# Side-chain changes in a minibinder against the Gordonia head-to-tail stopper

The target is the head-to-tail stopper from Gordonia, or possibly one domain of it: MARDPLAMWWRMPVEVRRLIGSGPYGDTFDNDTQILGKLRSGNRLIRDATGAQVVSSSGAAFPVDTDTIPVGSQARLPGGGWRTVIAEARHQTGTGKTPDYYSIDLD

The starting design is a helical minibinder of 72 residues: SAREEYLRIVRRYERRLQALVARGGSDDDVFDLFMDFLDTVREEEEEVEVSDEPVRKLVEKFQRIFRRLDSQ

Predicted starting complex, target first:
């Protein structure tokens, strides 16, 4: 995979802290990191971790090789506050017919 | 058929892209349309053994339009 046809879009710095534990005293997050991606601004109807349908008002797309950002992690878009990742998906078919990418949806 | 639906999706999004450009859509609008296209086509890919040429050509068109908008 020498070239990423979506690379021209990966320009927005998104801060991410990955959920690594949950317990009675709250959630534990890994260190903050910054990933270059692209804002998705349209509302989408998605399913959350419990299977319930929810509306995601924003999200981001990233290179397909982005390390998984588990549901429950937090992301901060430029100019905004921390928001919860309510869905994530790795869009990778293995066929080469469509570009691969990784996406998250925020609450 | 699955091939016919696949080609119908490509033509639909090409028309939407042309209309978006004609009404002065932004690079953000182009990206949002592109993601919608990829999600739609990906749902069909799992069931179809078809040539990727129509999708590749449309992806290249999205890229060309974005590069043009970005250079302004």
């Amino acid at each position: 995979m020498a070239r990423d046809p979506l690379a021209m879009w990966w320009r927005m710095p998104v801060e991410v802290r990955r959920l690594i534990g949950s317990g009675p005293y709250g959630d534990t997050f890994d260190n903050d990191t910054q990933i270059l991606g692209k804002l998705r601004s349209g509302n989408r109807l998605i399913r959350d971790a419990t299977g319930a349908q929810v509306v995601s008002s924003s999200g981001a797309a990233f290179p397909v090789d982005t390390d998984t950002i588990p549901v429950g992690s937090q992301a901060r878009l430029p100019g905004g506050g921390w928001r919860t990742v309510i869905a994530e998906a790795r869009h990778q078919t293995g066929t080469g017919k469509t570009p691969d990418y990784y996406s998250i949806d925020l609450d | 058929s699955a091939r016919e639906e696949y080609l119908r999706i490509v033509r639909r999004y090409e028309r939407r892209l042309q209309a978006l450009v004609a009404r002065g859509g932004s690079d953000d609008d182009v990206f949002d349309l592109f993601m919608d296209f990829l999600d739609t086509v990906r749902e069909e890919e799992e069931e179809v053994e078809v040539s990727d040429e129509p999708v590749r050509k449309l992806v290249e068109k999205f890229q060309r339009i974005f590069r043009r908008l970005d250079s302004q």

All structures and effects on binding described here come from computation, not experiment.

The binder lies against the target with its second and third helices. On helix 2, Asp27 and Asp28 form salt bridges with target Lys38, while Phe31, Phe34, Met35 and Leu38 make a hydrophobic stripe across target Leu6, Trp9, Ala61, Pro99 and Tyr101. Further along, binder Arg42, Glu45 and the following loop meet the target loop spanning Thr93 to Lys97. From helix 3, Gln63, Phe66 and Arg67 rest against target Met8.

Each variant is built from, and compared with, the best design so far, called the incumbent.

## F31Y + E45D

F31Y + E45D weakens predicted binding, and the variant has no reliable docked structure. Binder Phe31 had rested on target Trp9, Lys38 and Ala61, and Glu45 had hydrogen-bonded to target Thr95. An added hydroxyl may be hard to bury, or a shorter acid may fall short of its partner, but the two effects cannot be separated.

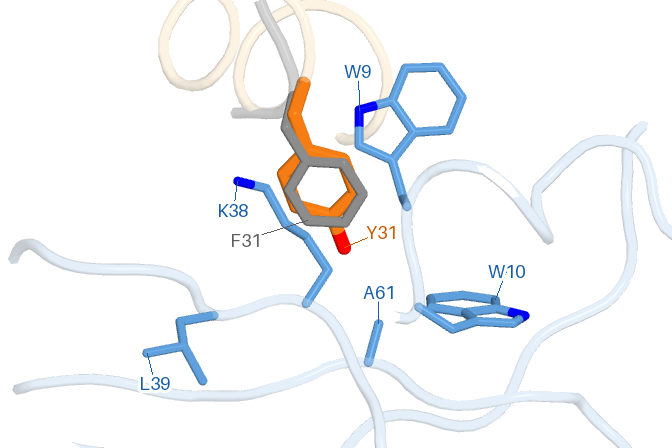
F31Y near target Trp9, Lys38 and Ala61, with the old side chain gray, the new one orange and target residues blue. Dashes in these pictures mark polar contacts in a single prediction; the description keeps to bonds found in a majority of the models.

## L38Y

With L38Y, modelled binding moves downward. Binder Leu38 sits against target Thr98 and Pro99, whereas the tyrosine variant cannot be placed with confidence. The larger ring probably does not fit this space.

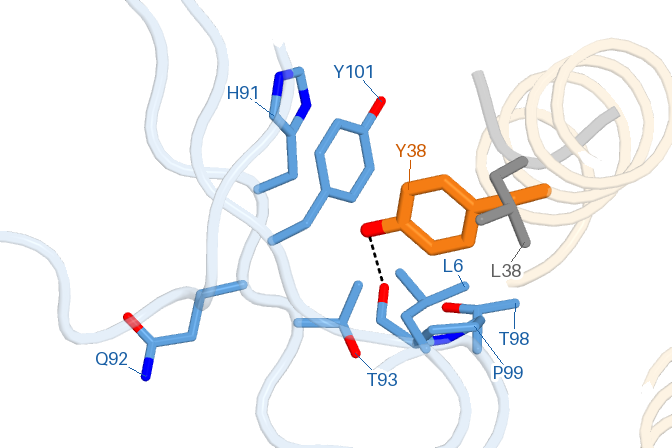
L38Y with target Leu6, Thr98, Pro99 and Tyr101.

## F34Y

The F34Y variant's predicted affinity sinks below the incumbent's. Binder Phe34 covers target Leu6 and Trp9, and adding just a hydroxyl leaves the docking uncertain. This greasy patch presumably lacks room or a hydrogen-bond partner for it.

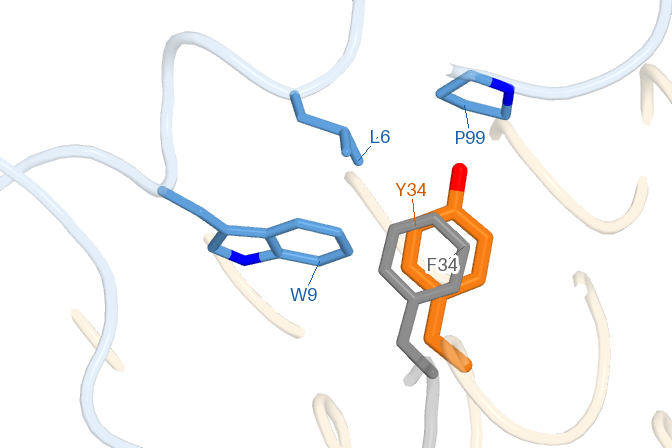
F34Y with target Leu6, Trp9 and Pro99.

## D39Y + R42Y

D39Y + R42Y weakens computed binding. Binder Asp39 had hydrogen-bonded to target Tyr101, and Arg42 had lain along target Thr93. With rings replacing both charged side chains, no dependable complex emerges, and either change could be responsible.

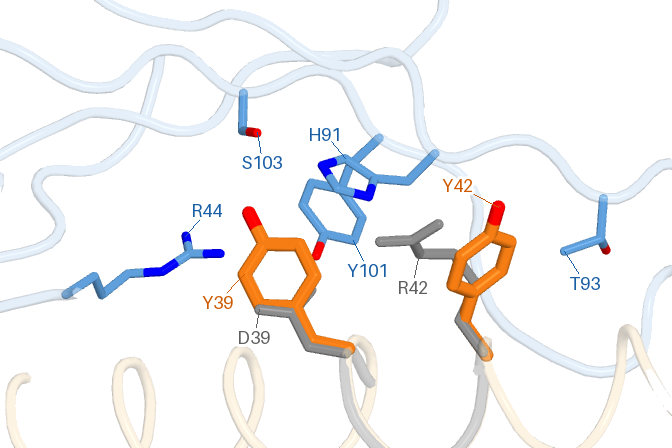
D39Y and R42Y, laid onto the earlier design's pose, with target Arg44, Thr93 and Tyr101.

## E49G

For E49G, predicted binding moves in neither direction. Glu49, in the binder's loop, only grazes target Lys97, and glycine makes no lasting contact. The side chain appears dispensable.

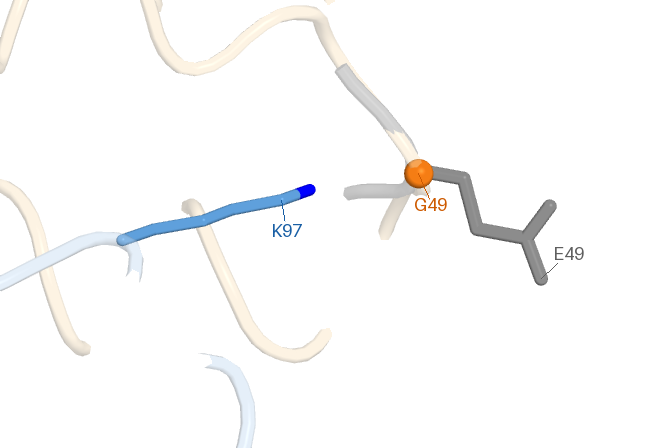
E49G beside target Lys97.

## E49D

The E49D variant's modelled affinity stays about level with the incumbent's. Aspartate keeps the charge but loses the faint touch on target Lys97. As with glycine, the result suggests that this position contributes little.

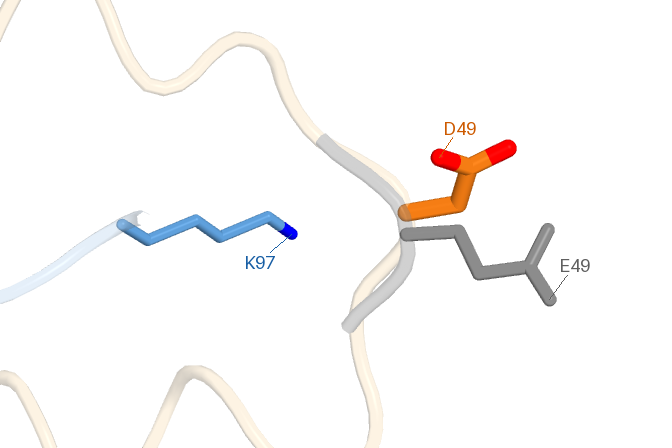
E49D beside target Lys97.

## Q63N

Q63N strengthens predicted binding and becomes the incumbent. Like the glutamine, binder Asn63 hydrogen-bonds to the backbone of target Pro5 and rests on Met8, but it also hydrogen-bonds to Trp9, which the glutamine merely leaned on. The shorter amide seems better placed to serve both partners. Binder Val30 and Met35 also gain packing against target Trp9 and Arg40, respectively.

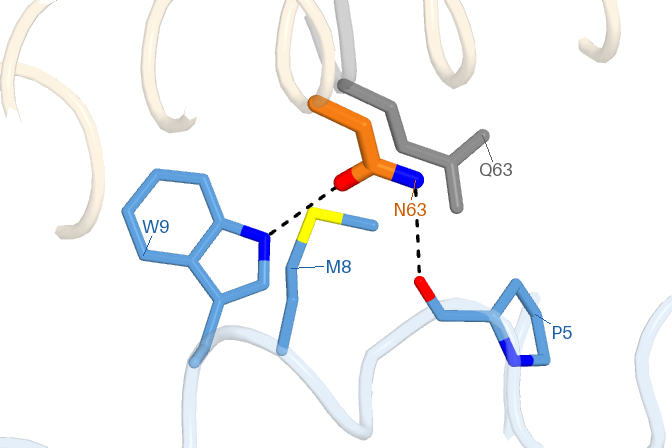
Q63N with target Pro5, Met8 and Trp9.

## F34L + L38A

Under F34L + L38A, computed binding hardly shifts. Binder Leu34 still covers target Leu6 and Trp9, while Ala38 keeps target Pro99 but loses Thr98. Binder Arg42 trades a hydrogen bond to target Thr98 for a salt bridge with Asp100, and a few other contacts come and go. Smaller nonpolar groups seem tolerated where tyrosine was not, at least as a pair. The Q63N design stays.

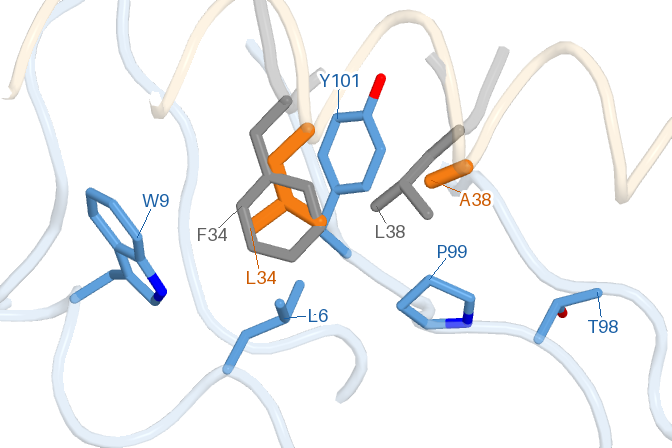
F34L and L38A with target Leu6, Trp9, Thr98 and Pro99.

## F66K

The F66K variant's predicted affinity rises far above the incumbent's, and the change is carried forward. Binder Phe66 had touched target Met8, Trp9 and Arg11. Lysine keeps the first two, presumably through its hydrocarbon stem, and forms no salt bridge. Binder Met35 and Leu38 now reach target Leu6, so a slimmer side chain may let the binder settle better, though the contacts do not fully explain so large a gain.

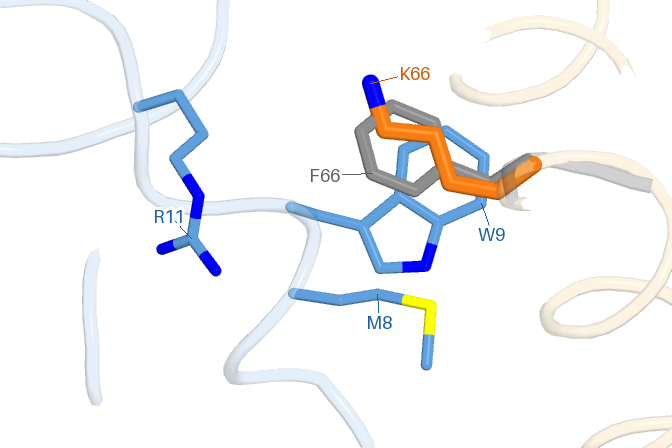
F66K with target Met8, Trp9 and Arg11.

## D28H + N63R

D28H + N63R weakens modelled binding. Binder His28 gives up the salt bridge with target Lys38 for packing on Leu39 and a hydrogen bond to Ser41. Binder Arg63 still bonds to the backbone of target Pro5 but loses the hydrogen bond to Trp9, and binder Val30, Leu38 and Arg67 each lose a contact. Undoing what asparagine gained is a plausible cause, but neither change is tested alone.

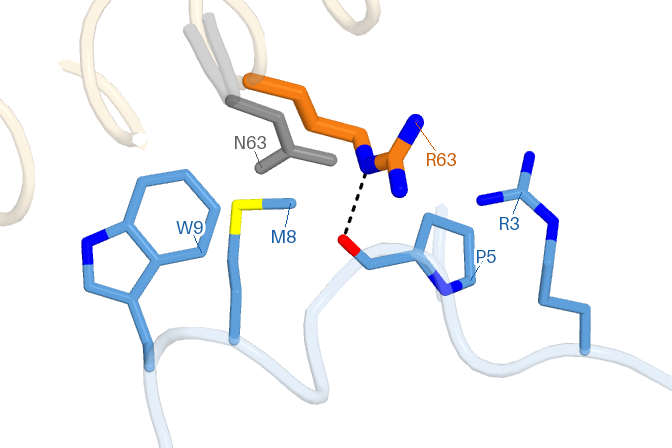
N63R with target Pro5, Met8 and Trp9.

## K66W

K66W sends predicted binding steeply downward. Tryptophan touches target Met8, Trp9 and Arg11, as phenylalanine did, while binder Val30 loses target Trp9 and Met35 loses target Leu6 and Arg40. Both rings tried here fare much worse than lysine, which suggests that their bulk disturbs the seating of helix 2.

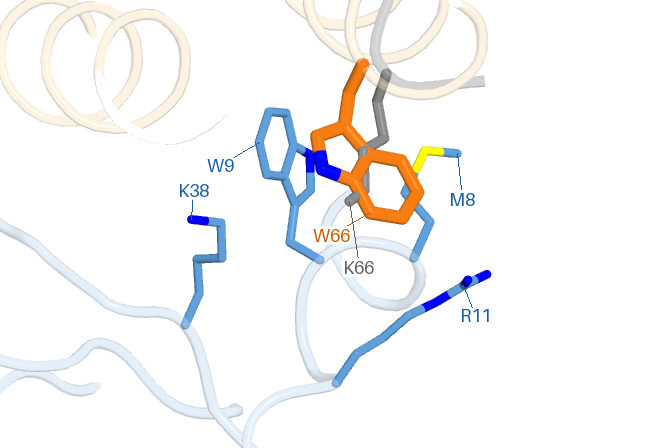
K66W with target Met8, Trp9, Arg11 and Lys38.

## L38I + K66V

The L38I + K66V variant's computed affinity falls well below the incumbent's. Binder Ile38 keeps target Pro99 but loses Leu6 and Thr98, while Val66 still touches target Met8 and Trp9. Both new side chains branch close to the backbone, which suits helices less well, and valine also removes a charge. The loss cannot be assigned to either one.

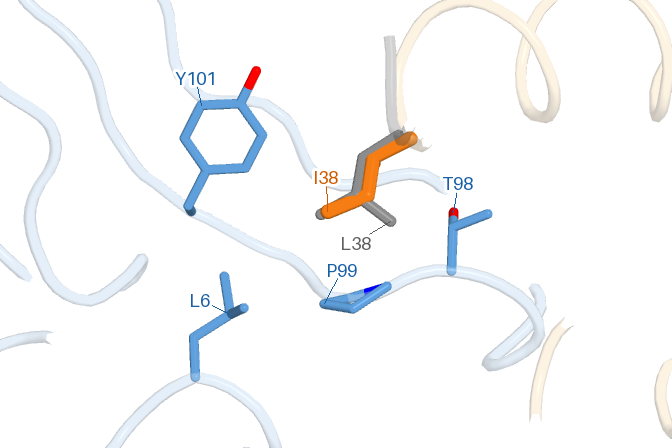
L38I with target Leu6, Thr98 and Pro99.

## D28Y

D28Y leaves predicted binding essentially unchanged and is not kept. The binder's tyrosine replaces the salt bridge to target Lys38 with packing on Met12, Lys38 and Leu39, and binder Lys66 ends up near the like charge of target Lys38. Gains and losses may cancel, but this salt bridge at least appears replaceable.

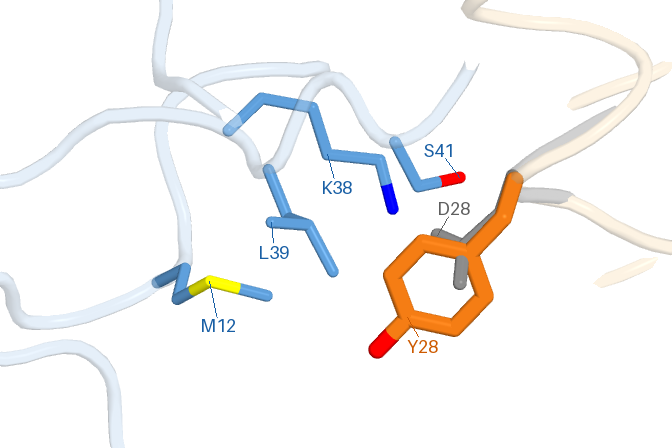
D28Y with target Met12, Lys38, Leu39 and Ser41.

## M35L + E44R

With M35L + E44R, modelled binding moves upward, and this variant becomes the incumbent. Binder Leu35 keeps target Arg40 and Tyr101 but no longer reaches Leu6. Binder position 44 has no stable contact as either glutamate or arginine. Nearby, binder Asp39 switches its salt bridge from target Arg40 to target Arg44 and gains packing on Tyr101, while binder Arg42 picks up target Gln92. Leucine may improve the local fit, but an indirect effect of the charge reversal is also possible.

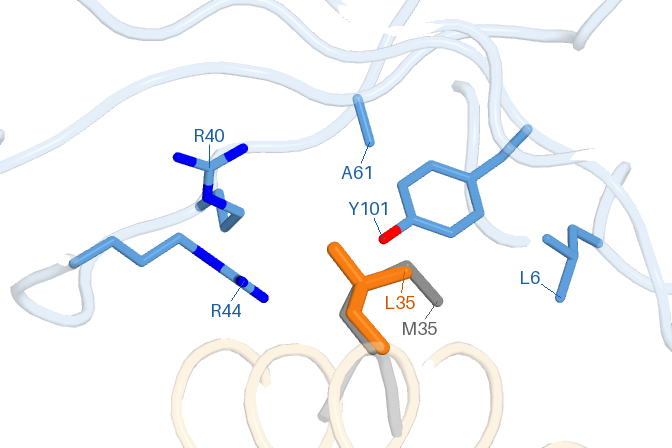
M35L with target Leu6, Arg40, Arg44 and Tyr101.

## F31Y + F34W

The F31Y + F34W variant's predicted affinity drops far below the incumbent's, with no trustworthy docking. Binder Phe31 had been nested among target Trp9, Trp10, Lys38 and Ala61, with Phe34 on target Leu6 and Trp9. Both changes add bulk and a polar group around Trp9. This echoes F34Y, although neither is isolated.

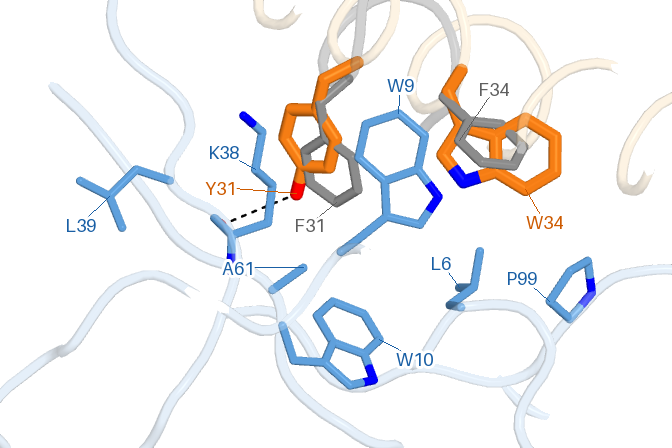
F31Y and F34W with target Leu6, Trp9, Trp10, Lys38 and Ala61.

## D27T

D27T leaves computed binding about where it was, so the incumbent stands. Threonine drops the salt bridge and only brushes target Trp9 and Lys38, while binder Lys66 gains a hydrogen bond to the backbone of target Met8. With binder Asp28 still present, one acid beside target Lys38 may be enough.

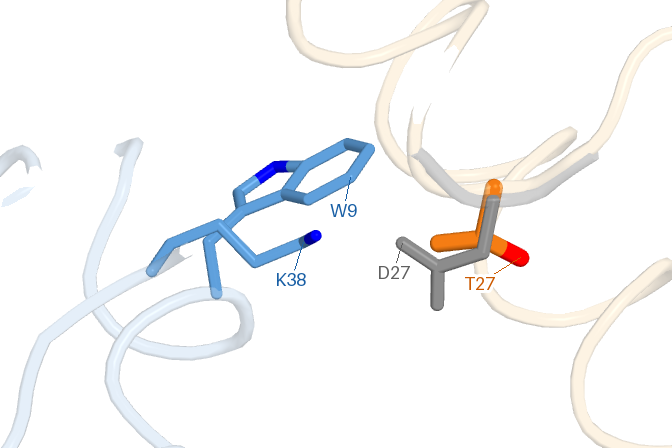
D27T with target Trp9 and Lys38.

## R67F

For R67F, predicted binding shows no clear movement. Binder Arg67 rests on target Met8, whereas phenylalanine scarcely reaches it. That contact seems to matter little, and the change is not adopted.

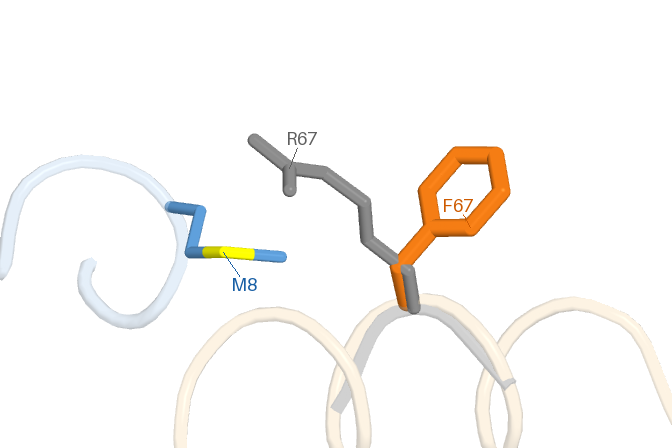
R67F beside target Met8.

## L35K + E45D

The L35K + E45D variant's modelled affinity sinks far below the incumbent's. Binder Lys35 keeps target Tyr101 but loses Arg40 and brings a positive charge close to target Arg44. Binder Asp45 loses glutamate's hydrogen bonds to target Thr93, Thr95 and Thr98, and only skims Lys97. Binder Asp32 also loses its bonds to target Ser41 and Gly42. Repulsion and shortened reach are both plausible causes, in unknown proportion.

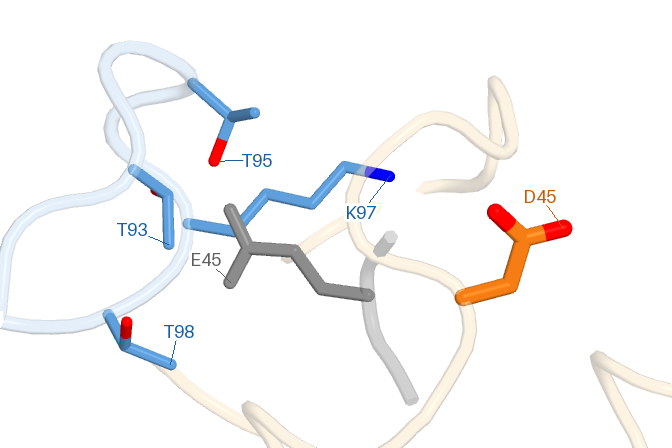
E45D with target Thr93, Thr95, Lys97 and Thr98.

## The resulting design

The best design overall carries M35L + E44R + Q63N + F66K: SAREEYLRIVRRYERRLQALVARGGSDDDVFDLFLDFLDTVREREEEVEVSDEPVRKLVEKFNRIKRRLDSQ

Its interface is modelled with confidence, and its predicted binding is far stronger than that of the starting design.

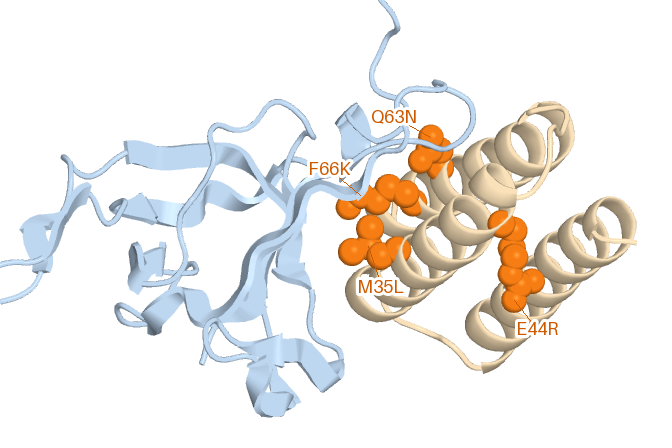
The final complex, with the target pale blue, the binder pale orange and the side chains that differ from the start as orange spheres.

## What this target wants from a binder

The predictions favor a nonpolar stripe of modest bulk on binder helix 2. Phe31 and Phe34 cover target Trp9 and its neighbours, Leu35 meets target Arg40 and Tyr101, and Leu38 meets target Leu6, Thr98 and Pro99. Shrinking positions 34 and 38 together is tolerated, but tyrosine at either is disfavored. Tyrosine at 31 and lysine at 35 appear only in losing pairs, so they warrant caution.

Around the stripe, the favored design keeps polar side chains that reach their partners. Binder Asp32 bonds to target Ser41 and Gly42, Asp39 to target Arg44 and Tyr101, and Glu45 to the three threonines of the target loop, along which binder Arg42 also lies. Both variants that shorten Glu45 do worse, as does the one with tyrosines at 39 and 42, though none isolates a single change.

On helix 3, the predictions most clearly favor asparagine at 63, bridging target Pro5 and Trp9, and lysine at 66, lying against target Met8 and Trp9. Aromatic rings at 66 are best avoided, and valine there is doubtful. Binder positions 27, 28, 49 and 67 each accept the single changes tried with little predicted effect, making them the likeliest places to vary.